Client: The target is a MORN repeat variant from Eubacteriales: MPWKKGRIEFDDGSVYPAEILLREDGKVWNTKIYKDGKIINEFNPYDFANKLGKKVEDIYPYKYHID

My starting nanobody is: EVQLVESGGGLVQAGGSLRLFCAASGFKDNDGIMAWLRQAPGKRREWVADINVAGRTRYADSVKDRFTISRDNAKNTVSLQMNSLKPEDTAIYFCARISKMDLDEDTGSGEATLYWGQGTQVTVSS

Backbone model:
Amino acid sequence: MPWKKGRIEFDDGSVYPAEILLREDGKVWNTKIYKDGKIINEFNPYDFANKLGKKVEDIYPYKYHID
Amino acid sequence: EVQLVESGGGLVQAGGSLRLFCAASGFKDNDGIMAWLRQAPGKRREWVADINVAGRTRYADSVKDRFTISRDNAKNTVSLQMNSLKPEDTAIYFCARISKMDLDEDTGSGEATLYWGQGTQVTVSS
């Protein structure tokens, strides 16, 4: 499955380079972001938020964009 | 409307077992990641286990080999089998789902939303 380059934008206005895993049917399967030279995968909402230094209630909803 | 409803909580003695259920309804996607989280009194909510639509599972170290998450995509349910329960497993257990909307081809954009249930209490007595 190809990861597509893009970005993730959170409600607080922060934006990070990201990759979005698209299925052949166009559905989004997963996301990951790049922050401070590290890859942060969205495996569970709590771990994702903690690694971003945010509260989980401040992460969602978030927007993803394909370049 | 989207809804996540947990059930199966209760009081159990240490060493015992419980099975929690979560029923999901109203979601437009059918491939979101489902998770169980828990919150003990006076503590932060912590991740317990998650499962994707293909059945790939992950567990927190504290519950690995004792808890099993499973998913029935036809019934839109997820369950958590909890064995060898300890008093430190006492918490409110929450079902959660990350829902990602299809990409809008005109804008190249979409949105991810987290949904939570109201929780079910699990109490493990020593």
């Amino acid at each position: 499955m190809p990861w597509k380059k893009g970005r993730i934008e959170f409600d607080d206005g922060s934006v990070y380079p990201a990759e979005i895993l698209l299925r052949e049917d166009g559905k989004v399967w997963n996301t990951k972001i790049y922050k401070d030279g590290k890859i942060i995968n969205e495996f569970n909402p709590y771990d994702f938020a903690n690694k971003l230094g945010k509260k989980v209630e401040d992460i969602y909803p978030y927007k993803y964009h394909i370049d | 409307e989207v809804q996540l409803v947990e059930s199966g909580g209760g009081l159990v003695q240490a060493g015992g077992s419980l099975r929690l259920f979560c029923a999901a309804s109203g979601f437009k996607d059918n491939d979101g990641i489902m998770a169980w989280l828990r919150q003990a009194p006076g503590k932060r909510r912590e991740w317990v286990a998650d499962i994707n639509v293909a059945g790939r599972t992950r567990y927190a170290d504290s519950v690995k080999d004792r808890f099993t998450i499973s998913r029935d995509n036809a019934k839109n349910t997820v369950s958590l089998q909890m064995n060898s329960l300890k008093p430190e497993d006492t918490a409110i257990y929450f079902c959660a789902r990350i829902s990602k909307m299809d990409l809008d081809e005109d804008t190249g954009s979409g949105e991810a939303t987290l949904y939570w249930g109201q929780g079910t209490q699990v109490t493990v007595s020593s």

Where do they meet?

Consultant: In the model, the binder's CDR3 runs along a target strand, pairing backbones with Tyr62, Tyr64 and Ile66, and forms salt bridges to the target's Glu42 and Lys27. CDR1, CDR2 and the framework reach target residues Arg23, Trp29, Asn44 and Tyr46. Numbering is sequential along each chain, with no antibody scheme. The structures, and each change's effect on binding, are computed rather than measured.

Client: Take Gly108 to Tyr with Glu111 to Asp in the binder. The glycine pairs with target Ile66, and the glutamate rests against target Pro61.

Consultant: That is predicted to be severely damaging, so the starting sequence remains the working design. No reliable bound arrangement emerges, leaving no contacts to show which change is responsible.

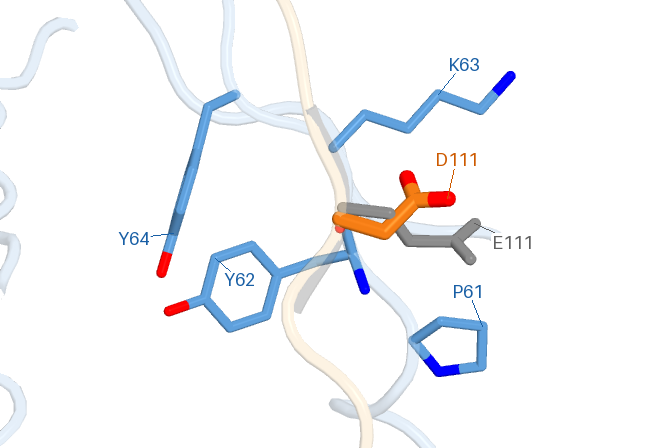
Binder Glu111 to Asp beside target Pro61 and Lys63, with the old side chain gray, the new one orange and target residues blue. Each close-up shows one of several predicted models, with close polar atoms joined by dashes; some don't hold up in repeat predictions, and the text doesn't count them.

Client: What about Arg58 to Phe in CDR2? The arginine only grazes target Phe43 and Asn44.

Consultant: This variant is predicted to bind more tightly and becomes the working design. Phe58 lies against target Asn44, and binder Ile33 gains contact with target Pro45. Closer packing probably explains the gain.

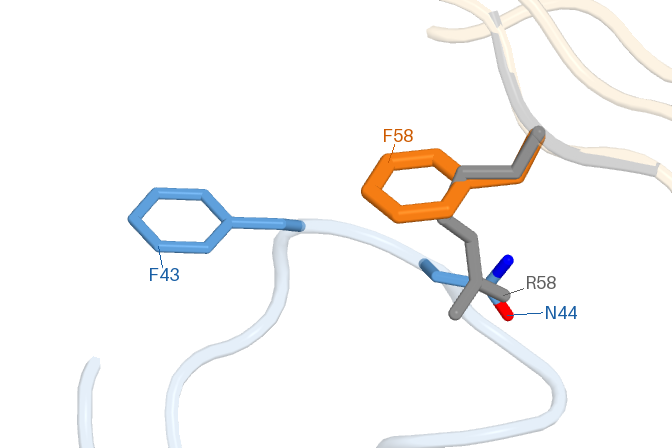
Binder Arg58 to Phe near target Phe43 and Asn44, with the old binder overlaid on the new pose.

Client: And Asp31 to Leu in CDR1? The aspartate forms a salt bridge with target Arg23.

Consultant: Predicted binding is about the same, so Asp31 stays. Leucine gives up the bridge and leans on target Trp29, apparently an even trade of charge pairing for hydrophobic contact.

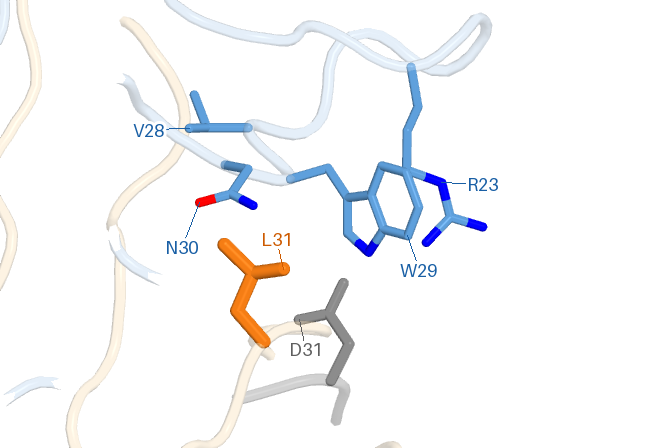
Binder Asp31 to Leu near target Arg23 and Trp29.

Client: In CDR3, Gly110 to Leu with Leu114 to Val? Gly110 pairs with the backbone of target Tyr64, and Leu114 touches target Tyr60.

Consultant: Much weaker binding is predicted, and neither is kept. Those contacts survive, and Leu110 presses against target Val28 and Tyr64. However, binder Met101 loses its backbone hydrogen bond to Tyr64, and binder Leu103 leaves target Leu22 and Val28. Bulk at 110 may wedge the neighboring loop away.

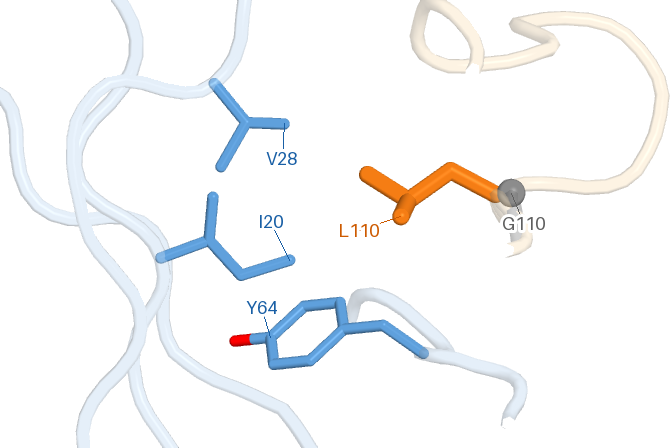
Binder Gly110 to Leu among target Ile20, Val28 and Tyr64.

Client: This round combines Phe58 to Asn and Leu103 to Val. On the target, the ring meets Asn44, while the leucine touches Leu22, Val28, Tyr64 and Ile66.

Consultant: The pair is predicted to be tolerated, without displacing the working design. Asn58 hydrogen-bonds to Asn44 and reaches target Tyr46, while the shorter Val103 keeps only Tyr64 and Ile66. Gains and losses may cancel, or both may be small.

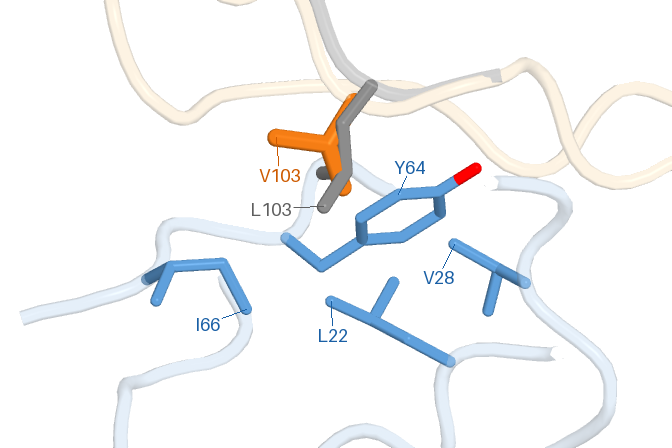
Binder Leu103 to Val beside target Leu22, Val28, Tyr64 and Ile66.

Client: How about Ile33 to Tyr with Ala112 to Val? Ile33 touches target Pro45; Ala112 sits against target Tyr60 and Tyr62, pairing backbones with the latter.

Consultant: Together they are predicted to be damaging, and both are dropped. Those contacts persist and Val112 adds target Tyr64. Binder Leu103 gains a backbone hydrogen bond to Tyr64 but loses target Leu22 and Val28. Branched valine might shift the loop, though Tyr33 could also contribute.

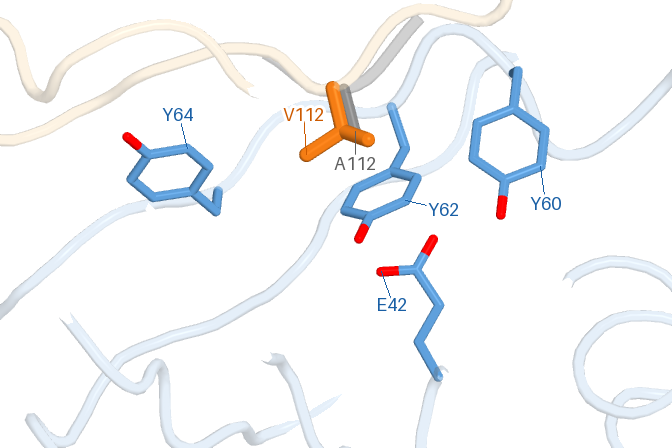
Binder Ala112 to Val near target Tyr60, Tyr62 and Tyr64.

Client: Suppose Asp31 to Tyr accompanies Leu103 to Val. The aspartate bridges to target Arg23, and the leucine covers the hydrophobic patch around target Tyr64.

Consultant: That combination is predicted to be advantageous, and both enter the working design. Tyr31 hydrogen-bonds to Arg23 and lies against it and target Trp29; Val103 again keeps target Tyr64 and Ile66. A broad aromatic ring plausibly suits the Trp29 surface, although neither change is tested alone.

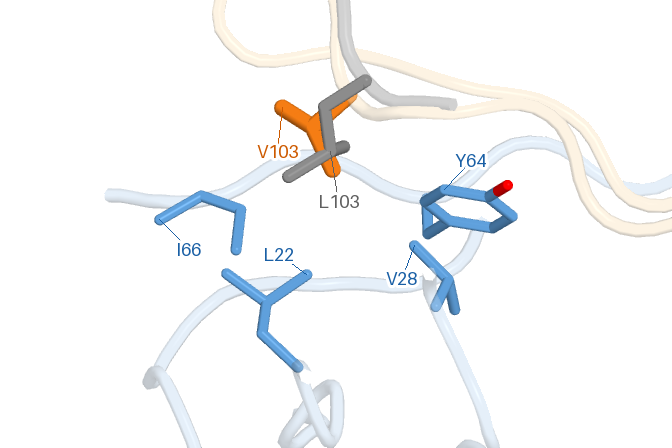
Binder Leu103 to Val facing target Leu22, Val28, Tyr64 and Ile66.

Client: Then Tyr31 to Trp with Phe58 to Gln? The tyrosine holds target Arg23 and Trp29, the phenylalanine target Asn44.

Consultant: The prediction shows little difference, so the working design stands. On the target, Trp31 exchanges Arg23 for Lys27 while keeping Trp29, and Gln58 touches Asn44 and Tyr46 and hydrogen-bonds to the Asp47 backbone. Binder Asn52 and Arg56 add hydrogen bonds nearby. Both positions seem to accept alternative contacts.

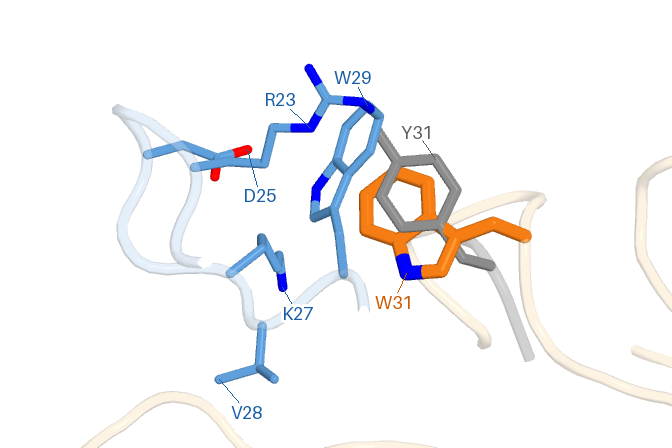
Binder Tyr31 to Trp near target Arg23, Lys27 and Trp29.

Client: What does Glu111 to Ile do alone? The glutamate touches target Pro61, and its backbone now hydrogen-bonds to target Tyr64.

Consultant: It is predicted to be tolerated, but is not adopted. Isoleucine preserves both contacts, suggesting that the negative charge contributes little.

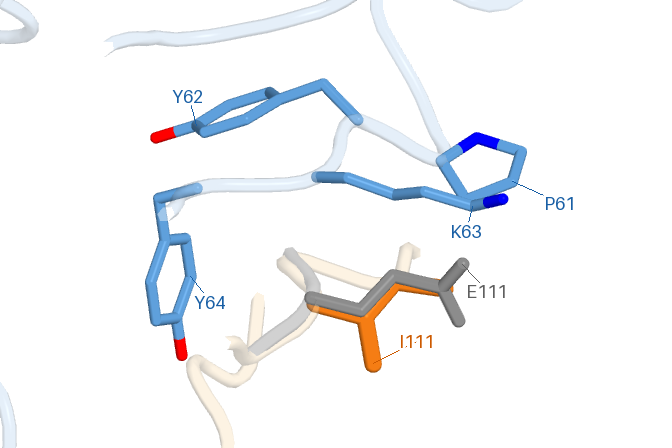
Binder Glu111 to Ile beside target Pro61 and Tyr64.

Client: And Asp102 to Glu with Glu111 to Pro? Asp102 forms a salt bridge with target Lys27, and Glu111 has the contacts just described.

Consultant: This variant is predicted to bind far more weakly and is set aside. The model finds no dependable placement for it. Proline lacks an amide hydrogen and restricts the backbone, so it may disrupt strand pairing, but the longer acid at 102 cannot be cleared.

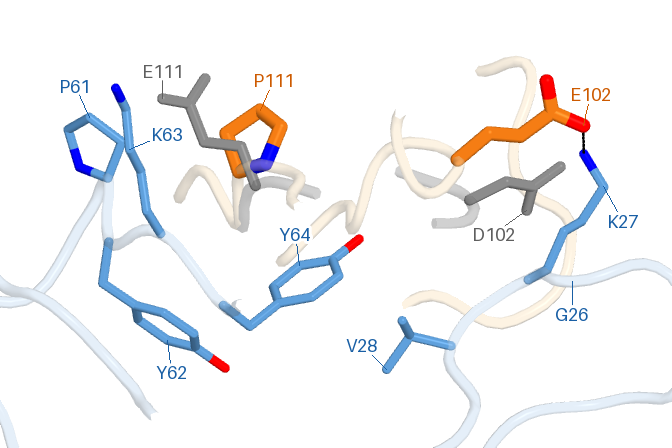
Binder Glu111 to Pro and Asp102 to Glu near target Lys27, Pro61 and Tyr64.

Client: Consider Lys28 to Thr with Lys100 to Arg. Lys28 just brushes target Lys27. Lys100 lies along target Val28, Thr31 and Tyr64 and bridges to Glu42.

Consultant: Weaker binding is predicted, so both lysines stay. Thr28 remains peripheral. Arg100 keeps Val28 and the salt bridge and hydrogen-bonds to the backbone of target Trp29, but loses Thr31 and Tyr64. The site probably favors lysine's slender shape, though the changes are not separated.

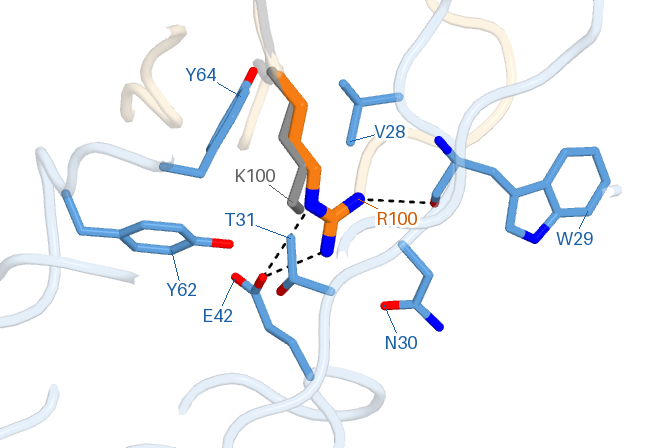
Binder Lys100 to Arg among target Val28, Trp29, Glu42 and Tyr64.

Client: What of Gly110 to Ala with Thr113 to Ser? The glycine pairs with target Tyr64; the threonine hardly reaches target Pro61.

Consultant: They are predicted to be damaging and are not retained. Ser113 stays marginal, and Ala110 keeps the pairing while pressing on Tyr64. Binder Ser109 and Glu111 lose their hydrogen bonds to target His65 and Tyr64, respectively. Even a methyl group may unsettle this stretch.

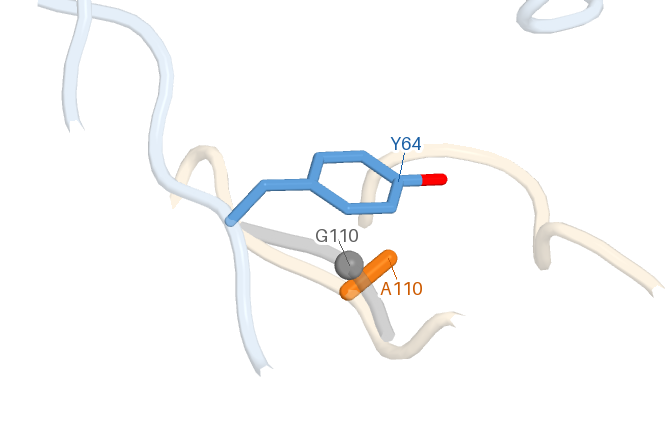
Binder Gly110 to Ala against target Tyr64.

Client: And Lys100 to Val alone, replacing the side chain that meets target Val28, Thr31, Tyr64 and Glu42?

Consultant: The predicted loss is large, so Lys100 remains. Valine keeps Val28 and Tyr64 but loses Thr31 and the salt bridge, and hydrogen bonds from binder Asp50 and Glu111 disappear. A short hydrophobic group apparently cannot replace lysine's reach and charge.

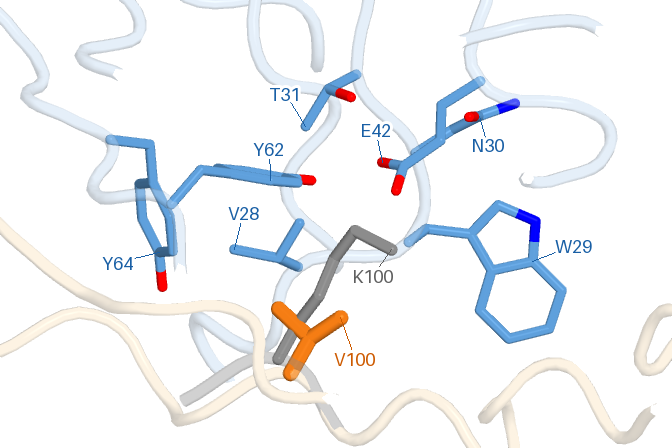
Binder Lys100 to Val among target Val28, Thr31, Glu42 and Tyr64.

Client: How does Gly110 to Ile fare with Thr113 to Leu? Again, the glycine pairs with target Tyr64 and the threonine skims target Pro61.

Consultant: The pair is predicted to be strongly damaging, leaving the working design unchanged. Ile110 meets target Val28 and Leu113 settles on Pro61. Despite gains elsewhere, binder Met101 and Val103 lose Tyr64, and binder Asp102 loses its bridge to target Lys27. Crowding at 110 is again the likely cause.

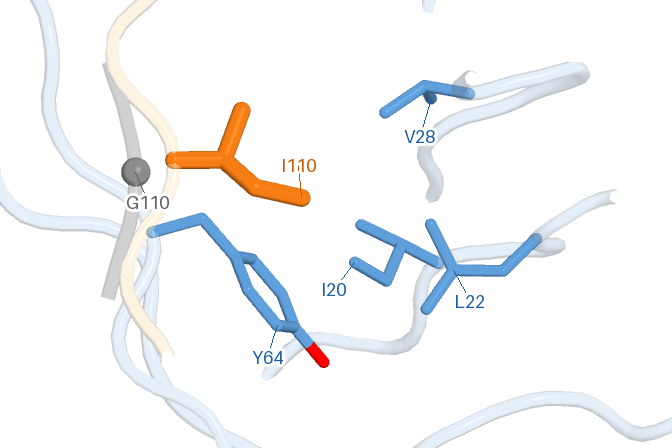
Binder Gly110 to Ile near target Leu22, Val28 and Tyr64.

Client: What about Glu111 to Phe, where the side chain touches target Pro61 and the backbone bonds to target Tyr64?

Consultant: Predicted binding holds steady, and Glu111 stays. Phenylalanine keeps the backbone bond but loses Pro61, while contacts shift around binder Asn30, Tyr31 and Lys100. The Pro61 contact appears dispensable.

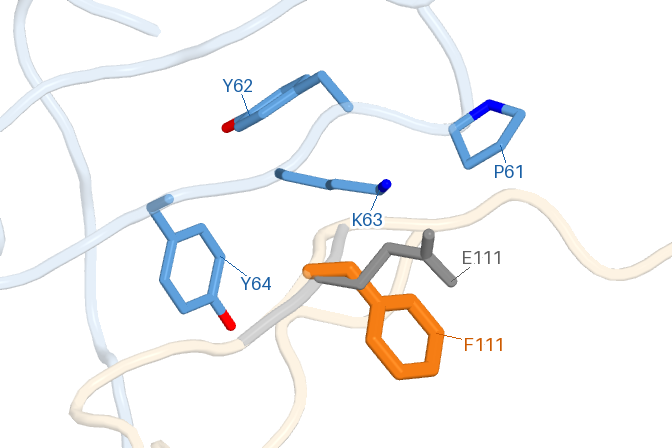
Binder Glu111 to Phe beside target Pro61 and Tyr64.

Client: And Asn30 to Ser with Gly108 to His? Asn30 grazes target Asp25, and Gly108 pairs with target Ile66.

Consultant: This variant is predicted to bind more tightly, and both changes are kept. Ser30 only brushes target Asp25 and Lys27, and His108 preserves the pairing. Binder Ser109 trades its hydrogen bond to target His65 for packing, and binder Asp50 loses one to target Asn44. These contacts do not explain the gain.

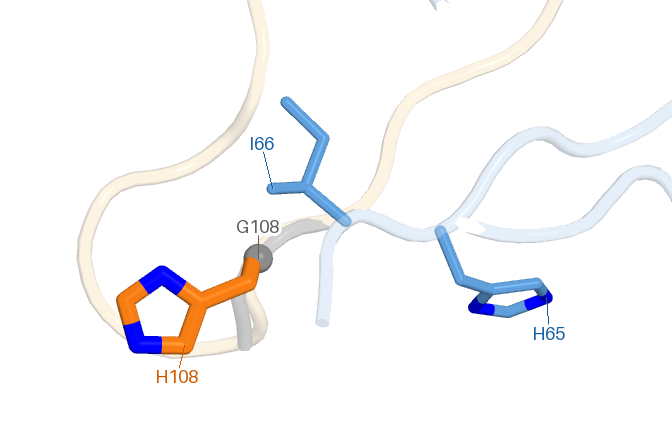
Binder Gly108 to His beside target His65 and Ile66.

Client: Which design comes out best overall?

Consultant: The one carrying Asn30 to Ser, Asp31 to Tyr, Arg58 to Phe, Leu103 to Val and Gly108 to His. It is predicted to bind far more tightly than the start, with a confidently modelled interface: EVQLVESGGGLVQAGGSLRLFCAASGFKDSYGIMAWLRQAPGKRREWVADINVAGRTFYADSVKDRFTISRDNAKNTVSLQMNSLKPEDTAIYFCARISKMDVDEDTHSGEATLYWGQGTQVTVSS

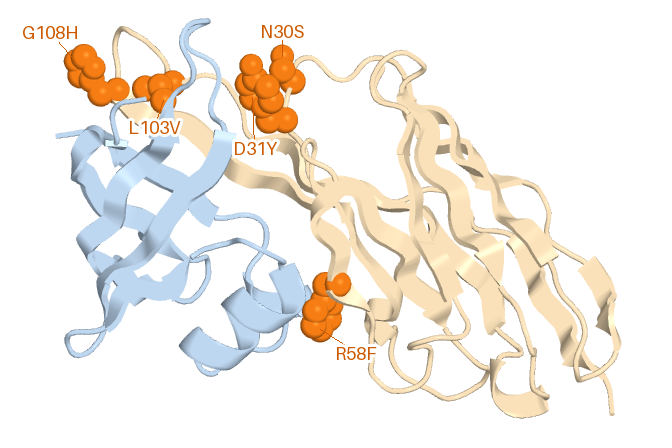
The final complex, with the target pale blue, the binder pale orange and side chains differing from the start as orange spheres.

Client: So what does this target want from a binder?

Consultant: The predictions favor a CDR3 whose backbone at 108, 110 and 112 pairs with target Ile66, Tyr64 and Tyr62. They prefer glycine at 110, probably alanine at 112, and lysine at 100 to cross the hydrophobic patch and reach target Glu42. Around that core, the best design has an acid at 102 for target Lys27, an aliphatic residue at 103, an aromatic at 31 against target Trp29, and an uncharged side chain at 58 against target Asn44. Position 111 tolerates isoleucine or phenylalanine.

The predictions argue against replacing Lys100 or adding any side chain at 110, although the evidence at 110 comes from paired changes. More tentatively, avoid tyrosine at 108 and proline or aspartate at 111, and distrust any added contact that costs the loop its hold on target Tyr64.